How does a small helical protein grip a surface that mixes exposed aromatic rings, the backbone of a strand and scattered charges? It has to cover the greasy patches while leaving polar groups with partners. The target here is an acyl-CoA thioesterase from Pseudomonadota.

Target sequence: MSFSLRLPVRFAHVDAAGIVFYPRYFEMLNAAVEDWFAARTGIGFAELHLERGLGVPTVKIDSQFVAPSRLGDMLTITITVERLGESSCALRYAIECNGEDRVRASAVLVCMNLDTGKSTPWPAAIRDRLAATDMIAIQSVA

Starting binder, 78 residues: MSEVYKKLLEIYEKMYKEIEGKEKEAVNLEQYKEMMKIEKEMAQNPELKKILKEHFGIEVDEKTNVLPVIYSLLKLNQ

Predicted structure:
Amino acid sequence: MSFSLRLPVRFAHVDAAGIVFYPRYFEMLNAAVEDWFAARTGIGFAELHLERGLGVPTVKIDSQFVAPSRLGDMLTITITVERLGESSCALRYAIECNGEDRVRASAVLVCMNLDTGKSTPWPAAIRDRLAATDMIAIQSVA
Amino acid sequence: MSEVYKKLLEIYEKMYKEIEGKEKEAVNLEQYKEMMKIEKEMAQNPELKKILKEHFGIEVDEKTNVLPVIYSLLKLNQ
């Protein structure tokens, strides 16, 4: 199952030449993950942090930069769930503009206990909702 | 835990400044390769590896972009 959002490249994202500065892509992806998680589970990162003492950091990410993005481009960011573990979730990211690849990445998120800094199993309600997105009834991009 | 995040922030800021220092007026994918090379070299920092492994249980491989890993951890420090 995939999740998509659209994001215009703004002045805050670009360097002096008008191209997206390398670290800004990861900030865009991090924000997209927050939106994806809230849409998927019904529980936003703010609630996880403030009420449950949990976080969902990225612990692994492998990126390929295919082509630069420029000020004013309308990016489509797509997140696909590849695997769900007991304490982890593997995602695939794609950033495209007008159907052309800009960034591709694979990442692993973990459920983390904020008091200990260690991974912890997903709460059952969240795991069930993340697992439901693994259902084929959610249109895979295939 | 507060001290761990403080040290992690110092490492992040140093890495960010070095990546920023490779910014050029001309745009091309070669800039990204240079920035990723800095990221990869700084990922070998023994202090960073120790913090990630001992405090967070994270082991990074050679393919991992460490900048977003650190960034996502720093966002948890409230």
């Amino acid at each position: 199952m995939s999740f998509s959002l659209r994001l215009p490249v703004r002045f805050a994202h670009v360097d002096a030449a008008g191209i997206v500065f390398y670290p800004r892509y990861f900030e865009m992806l991090n924000a997209a993950v927050e939106d994806w998680f809230a849409a998927r589970t019904g529980i936003g990162f703010a609630e996880l942090h403030l009420e449950r003492g949990l976080g969902v950091p990225t612990v692994k990410i492998d990126s390929q930069f295919v082509a630069p993005s420029r000020l004013g481009d309308m990016l489509t960011i797509t997140i696909t769930v590849e695997r769900l573990g007991e304490s982890s979730c593997a995602l695939r990211y794609a950033i495209e503009c007008n159907g052309e690849d800009r960034v591709r990445a694979s990442a692993v998120l973990v459920c983390m206990n904020l008091d200990t800094g260690k991974s912890t199993p997903w709460p059952a309600a969240i795991r069930d909702r993340l697992a439901a997105t693994d259902m084929i009834a959610i249109q895979s991009v295939a | 835990m507060s001290e761990v995040y403080k040290k992690l922030l110092e490492i992040y800021e140093k890495m960010y400044k070095e990546i920023e220092g490779k910014e050029k007026e001309a745009v091309n994918l070669e800039q990204y390769k240079e920035m990723m090379k800095i990221e990869k070299e700084m990922a070998q920092n023994p202090e960073l590896k120790k913090i990630l492994k001992e405090h967070f249980g994270i082991e990074v491989d050679e393919k991992t972009n460490v900048l977003p890993v650190i960034y996502s951890l720093l966002k948890l420090n409230q």

All structures and binding outcomes here come from computation, not measurement. Every swap is made in the binder, and each variant is compared with the baseline, the best design so far.

## Variant 1

What does E25Q do in helix 1?

Prediction: The variant ranks about the same, and the baseline stays. Binder Glu25 only grazes target Ala17, and Gln25 has no steady contact, so this charge seems to matter little.

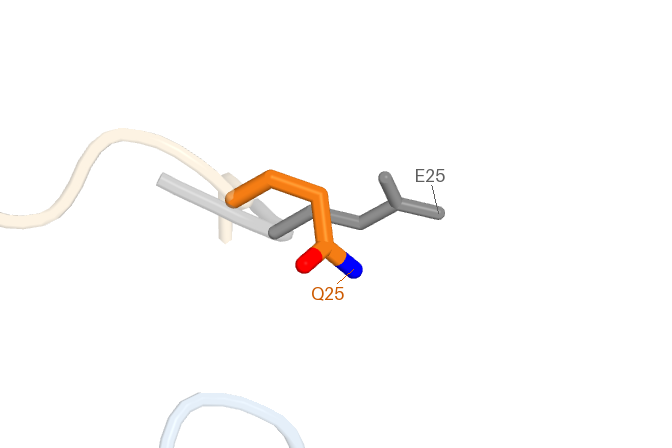
E25Q, with no target residue near enough to draw; close-ups show old side chains gray, new ones orange and target residues blue. In every panel, a dashed line is a polar contact in that particular model; the text counts only contacts that most of the models share.

## Variant 2

How does L73Y fare in helix 4?

Prediction: It scores level with the baseline and is not kept. Like leucine, the tyrosine rests on target Pro57 and Met112, and it also reaches Val59. This nonpolar patch apparently accepts a ring without rewarding it.

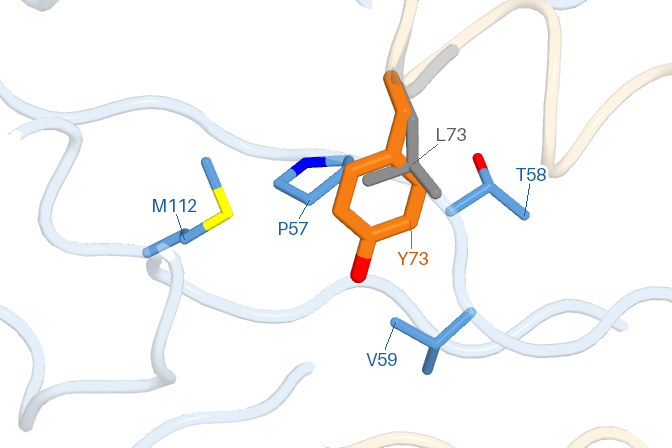
L73Y beside target Pro57, Val59 and Met112.

## Variant 3

What follows from E20W in helix 1 with V69I, L73V and L76S in helix 4?

Prediction: The variant ranks far worse, with no reliable placement on the target. In the baseline, binder Leu73 and Leu76 together cover target Pro57, Met112 and Leu114. Smaller side chains may leave that patch bare, though no swap is isolated.

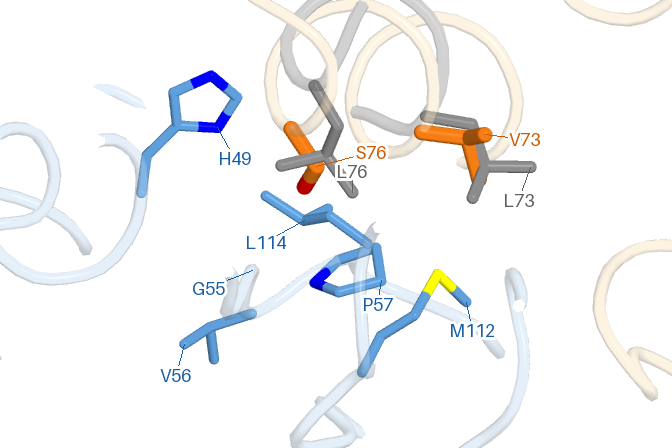
L76S and L73V near target Pro57, Met112 and Leu114.

## Variant 4

How do I19F, V27I, M36Y and E39V, spanning helices 1 and 2, work together?

Prediction: The calculation strongly disfavors them and yields no trustworthy complex. Binder Met36 and Glu39 normally lie against target Tyr22. Valine cannot supply the glutamate's hydrogen bond, and tyrosine might crowd the site, but the cause is uncertain.

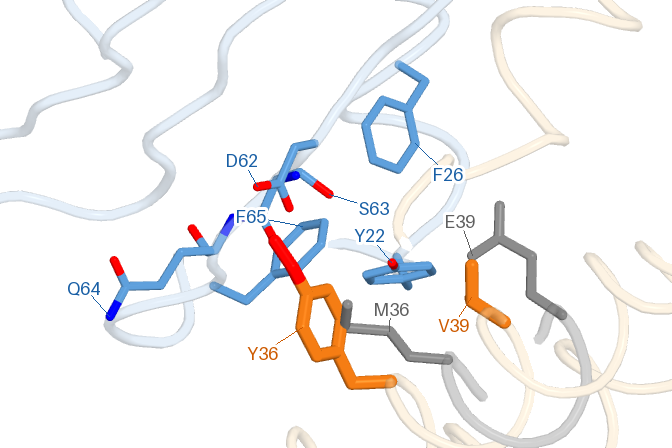
M36Y and E39V near target Tyr22, Phe26 and Phe65.

## Variant 5

What does I19F do alone in helix 1?

Prediction: It ranks better and becomes the baseline. Binder Ile19 touches target Phe21, Tyr22 and Pro23, while Phe19 keeps only the aromatic pair, so ring-against-ring packing plausibly explains the gain. This swap alone cannot account for variant 4.

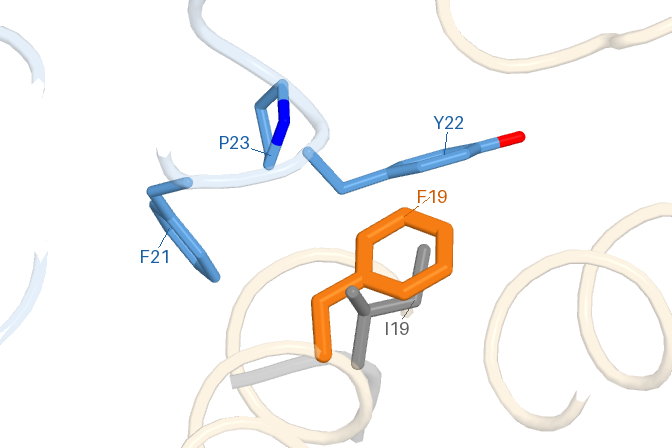
I19F against target Phe21, Tyr22 and Pro23.

## Variant 6

What happens when E39L, H55N, N65D and V69I span helices 2 to 4?

Prediction: The result is a far poorer predicted binder. Binder positions 39 and 65 both lose hydrogen bonds to target Tyr22, and position 55 loses its backbone bond to target Lys118. The new Asp65 also brings negative charge near target Asp62. Any of these could contribute.

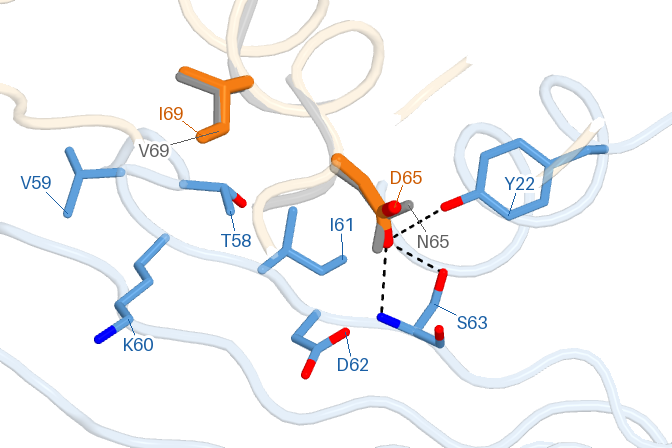
N65D and V69I near target Tyr22, Val59, Ile61 and Asp62.

## Variant 7

How does M35F in helix 2 fare with V69I and K75Y in helix 4?

Prediction: This variant scores far below the baseline. Binder Phe35 keeps methionine's aromatic partners, Tyr75 hardly reaches the target, and Ile69 spreads from target Val59 onto Thr58 and Ile61. Binder Asp61 loses its salt bridge to target Lys60, perhaps because the larger Ile69 disturbs the fit along the strand.

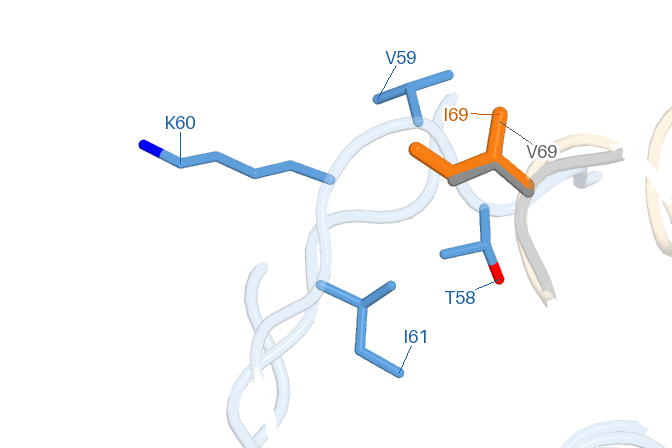
V69I beside target Thr58, Val59, Lys60 and Ile61.

## Variant 8

What is the effect of L67H in helix 4?

Prediction: The ranking is essentially unchanged, so leucine stays for now. Histidine takes over the contact with target Pro23, suggesting that this spot tolerates a polar ring. Binder Asn65 loses its hydrogen bond to target Tyr22 without evident cost.

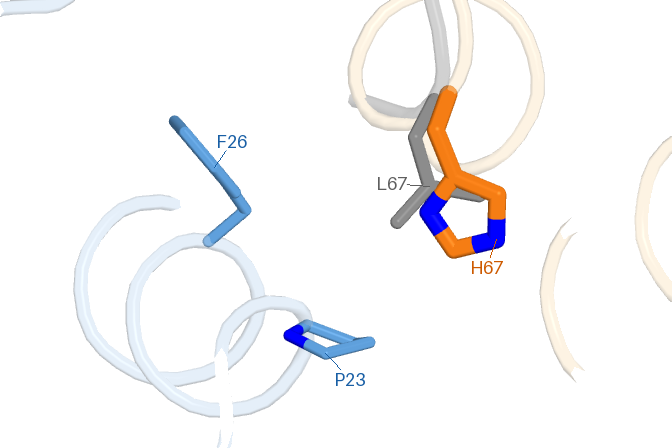
L67H near target Pro23 and Phe26.

## Variant 9

How do F19L, G21K and E23A in helix 1 combine with L67F in helix 4?

Prediction: They rank worse. E23A removes a like charge near target Asp15, but any relief is outweighed. Binder Leu19 still meets target Phe21 and Tyr22, though without a ring, and binder Leu29 leaves the target's Val66 to Pro68 loop. Both are possible costs.

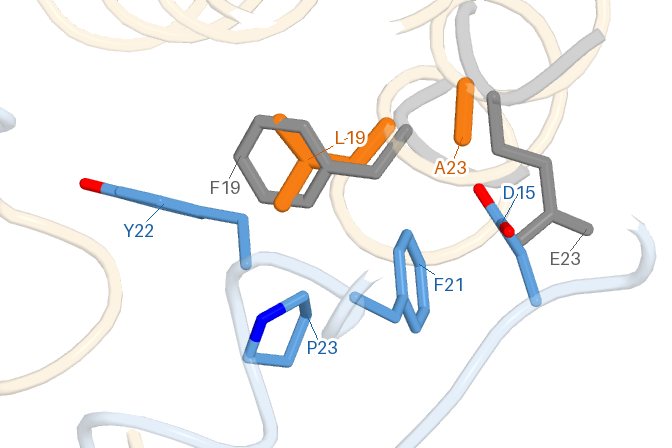
F19L and E23A near target Asp15, Phe21 and Tyr22.

## Variant 10

What comes of E23A, Q31S, E39V and V69I, spread over helices 1, 2 and 4?

Prediction: The set is heavily disfavored by the calculation. Binder Val39 scarcely reaches target Tyr22, and the hydrogen bond is gone. As in variant 7, Ile69 extends onto target Thr58 while the salt bridge to target Lys60 disappears. The pattern is suggestive, but V69I is never tested alone.

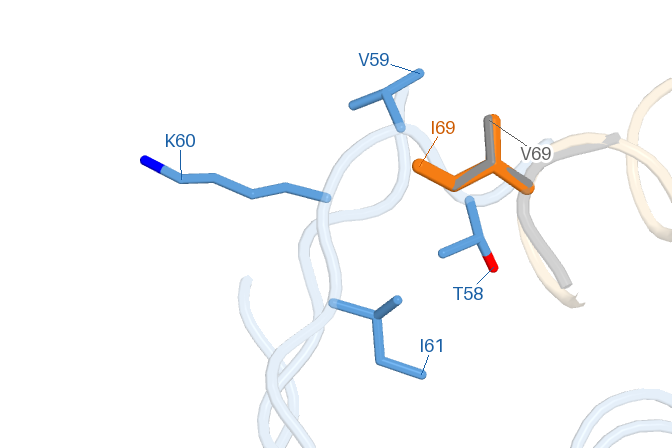
V69I along target Thr58, Val59 and Lys60.

## Variant 11

How does the design respond to L29F and Y32I in helix 2, F56M in helix 3 and D61W in a loop?

Prediction: It ranks far worse, and no dependable binding pose emerges. Binder Tyr32 normally packs among target Tyr22, Tyr25 and Phe65 while hydrogen bonding to the Val20 backbone, a double role isoleucine cannot fill. Tryptophan likewise cannot form the salt bridge to target Lys60. Their separate costs are unknown.

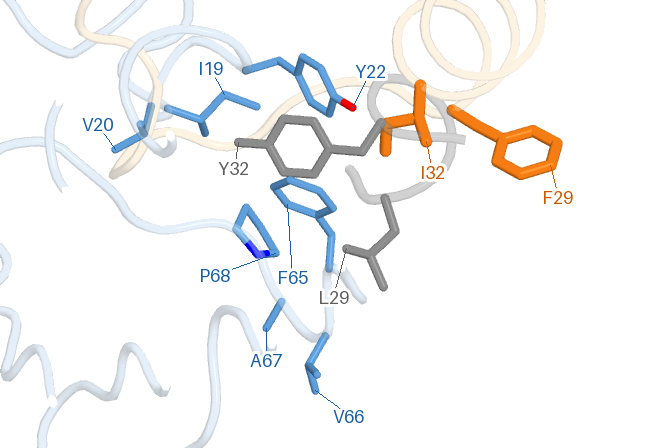
L29F and Y32I laid onto the baseline pose, near target Val20, Tyr22 and Phe65.

## Variant 12

What do Q31V and E39D in helix 2 do alongside E54R and F56Y in helix 3?

Prediction: The variant scores below the baseline. Binder Asp39 still hydrogen bonds to target Tyr22, Arg54 keeps the backbone bond to target Lys118, and Tyr56 still covers target Met112 and Gly117. The contacts do not explain the decline.

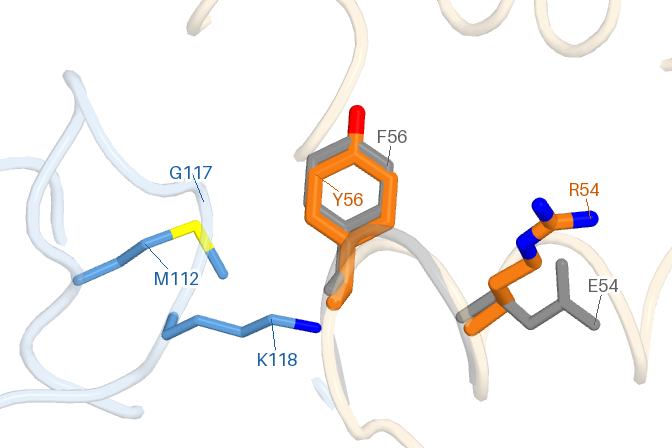
F56Y and E54R beside target Met112, Gly117 and Lys118.

## Variant 13

What results from E13D and Y16L in helix 1, T64D in a loop and P68A in helix 4?

Prediction: This is a better predicted binder, and all four swaps carry forward. Where threonine only brushes the target, Asp64 forms a salt bridge with target Lys60 and a hydrogen bond to the Ile61 backbone. That may outweigh binder position 16 losing target Phe21 and Arg24, although credit cannot be assigned. Ala68 keeps proline's contacts, and position 13 has no steady ones.

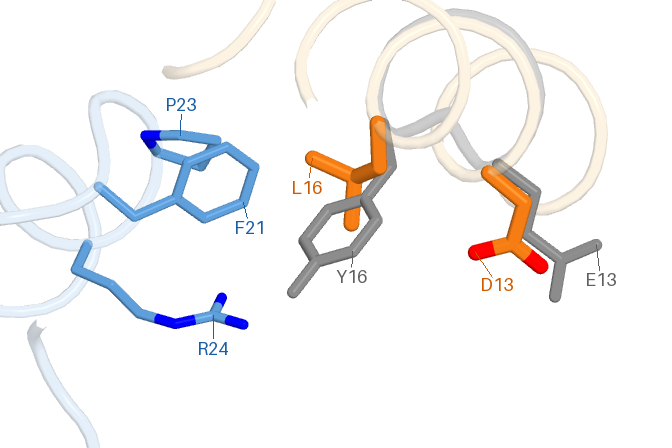
Y16L and E13D, with target Phe21, Pro23 and Arg24.

## Variant 14

How do L29M and M36Q in helix 2 fare with L67H in helix 4?

Prediction: The calculation favors them, and all three join the baseline. Binder Met29 and His67 retain the leucines' contacts. Gln36 packs against target Tyr22 and Phe65 as methionine does, and adds hydrogen bonds to the side chain and backbone of target Ser63. Its amide is a plausible, unproven source of the gain.

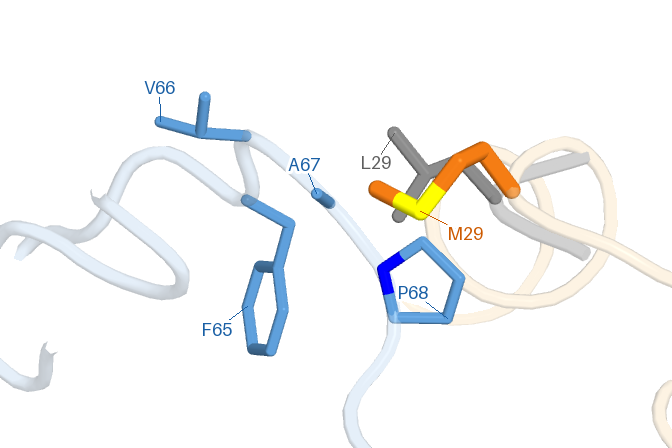
L29M against target Phe65, Val66, Ala67 and Pro68.

## Variant 15

What happens with E20H, Q31L and E54G, one in each of the first three helices?

Prediction: The variant falls far below the baseline, with no credible docked structure. Histidine may disturb binder Glu20's packing on target Phe21, or glycine may loosen helix 3, where binder Glu54 makes its backbone bond to target Lys118. Neither idea is tested separately.

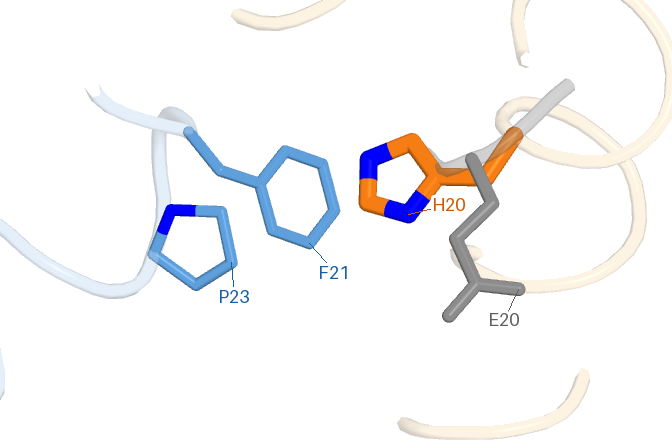
E20H laid onto the baseline pose, near target Phe21 and Pro23.

## Variant 16

What does G57Y do in the loop after helix 3?

Prediction: It ranks far worse and cannot be placed with confidence. Binder Gly57 makes only glancing contact with target Lys118. The loop probably needs glycine's backbone freedom or lacks room for a ring.

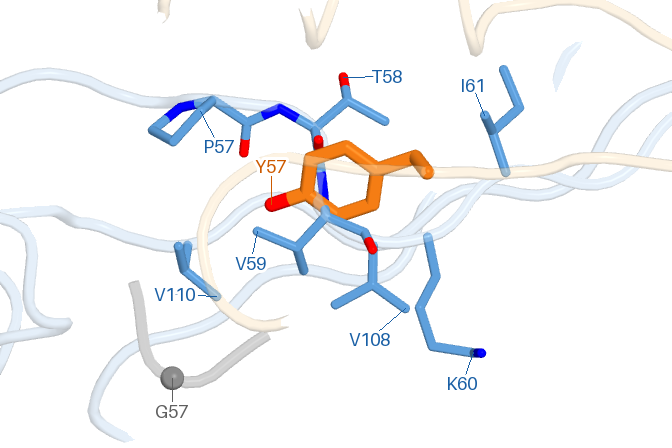
G57Y laid onto the baseline pose, near target Pro57, Val59, Val108 and Val110.

## What the target wants

The best design is variant 14, which carries E13D, Y16L, I19F, L29M, M36Q, T64D, L67H and P68A. It ranks far better than the start, with a confidently predicted interface.

Final sequence: MSEVYKKLLEIYDKMLKEFEGKEKEAVNMEQYKEMQKIEKEMAQNPELKKILKEHFGIEVDEKDNVHAVIYSLLKLNQ

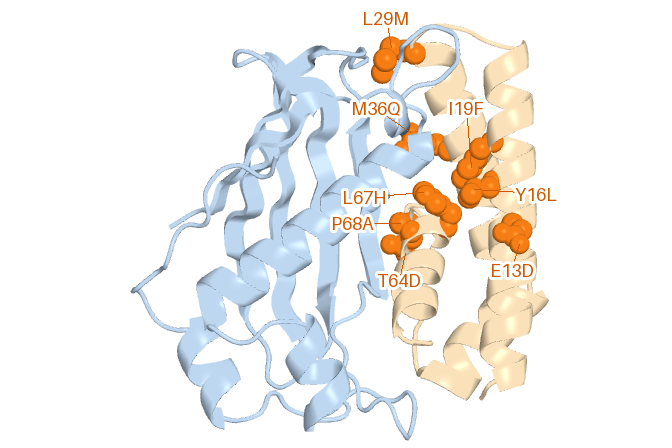
The final complex, with the target pale blue, the binder pale orange and side chains that differ from the start as orange spheres.

The predictions favor an aromatic ring at binder position 19, against target Phe21 and Tyr22. Around target Tyr22, the best model pairs packing with hydrogen bonds through binder Tyr32, Gln36 and Glu39. Along the target's strand, it uses binder Asn65 for backbone bonding and Asp61 and Asp64 to pair with target Lys60. Nonpolar binder side chains at 29, 35, 56, 73 and 76 cover greasy patches, with tyrosine tolerated at 73.

The clearest thing to avoid is tyrosine in place of binder Gly57. Isoleucine at 69 and replacements for Glu20 or Glu39 also appear only in disfavored variants, but always alongside other swaps, so those cautions are less certain.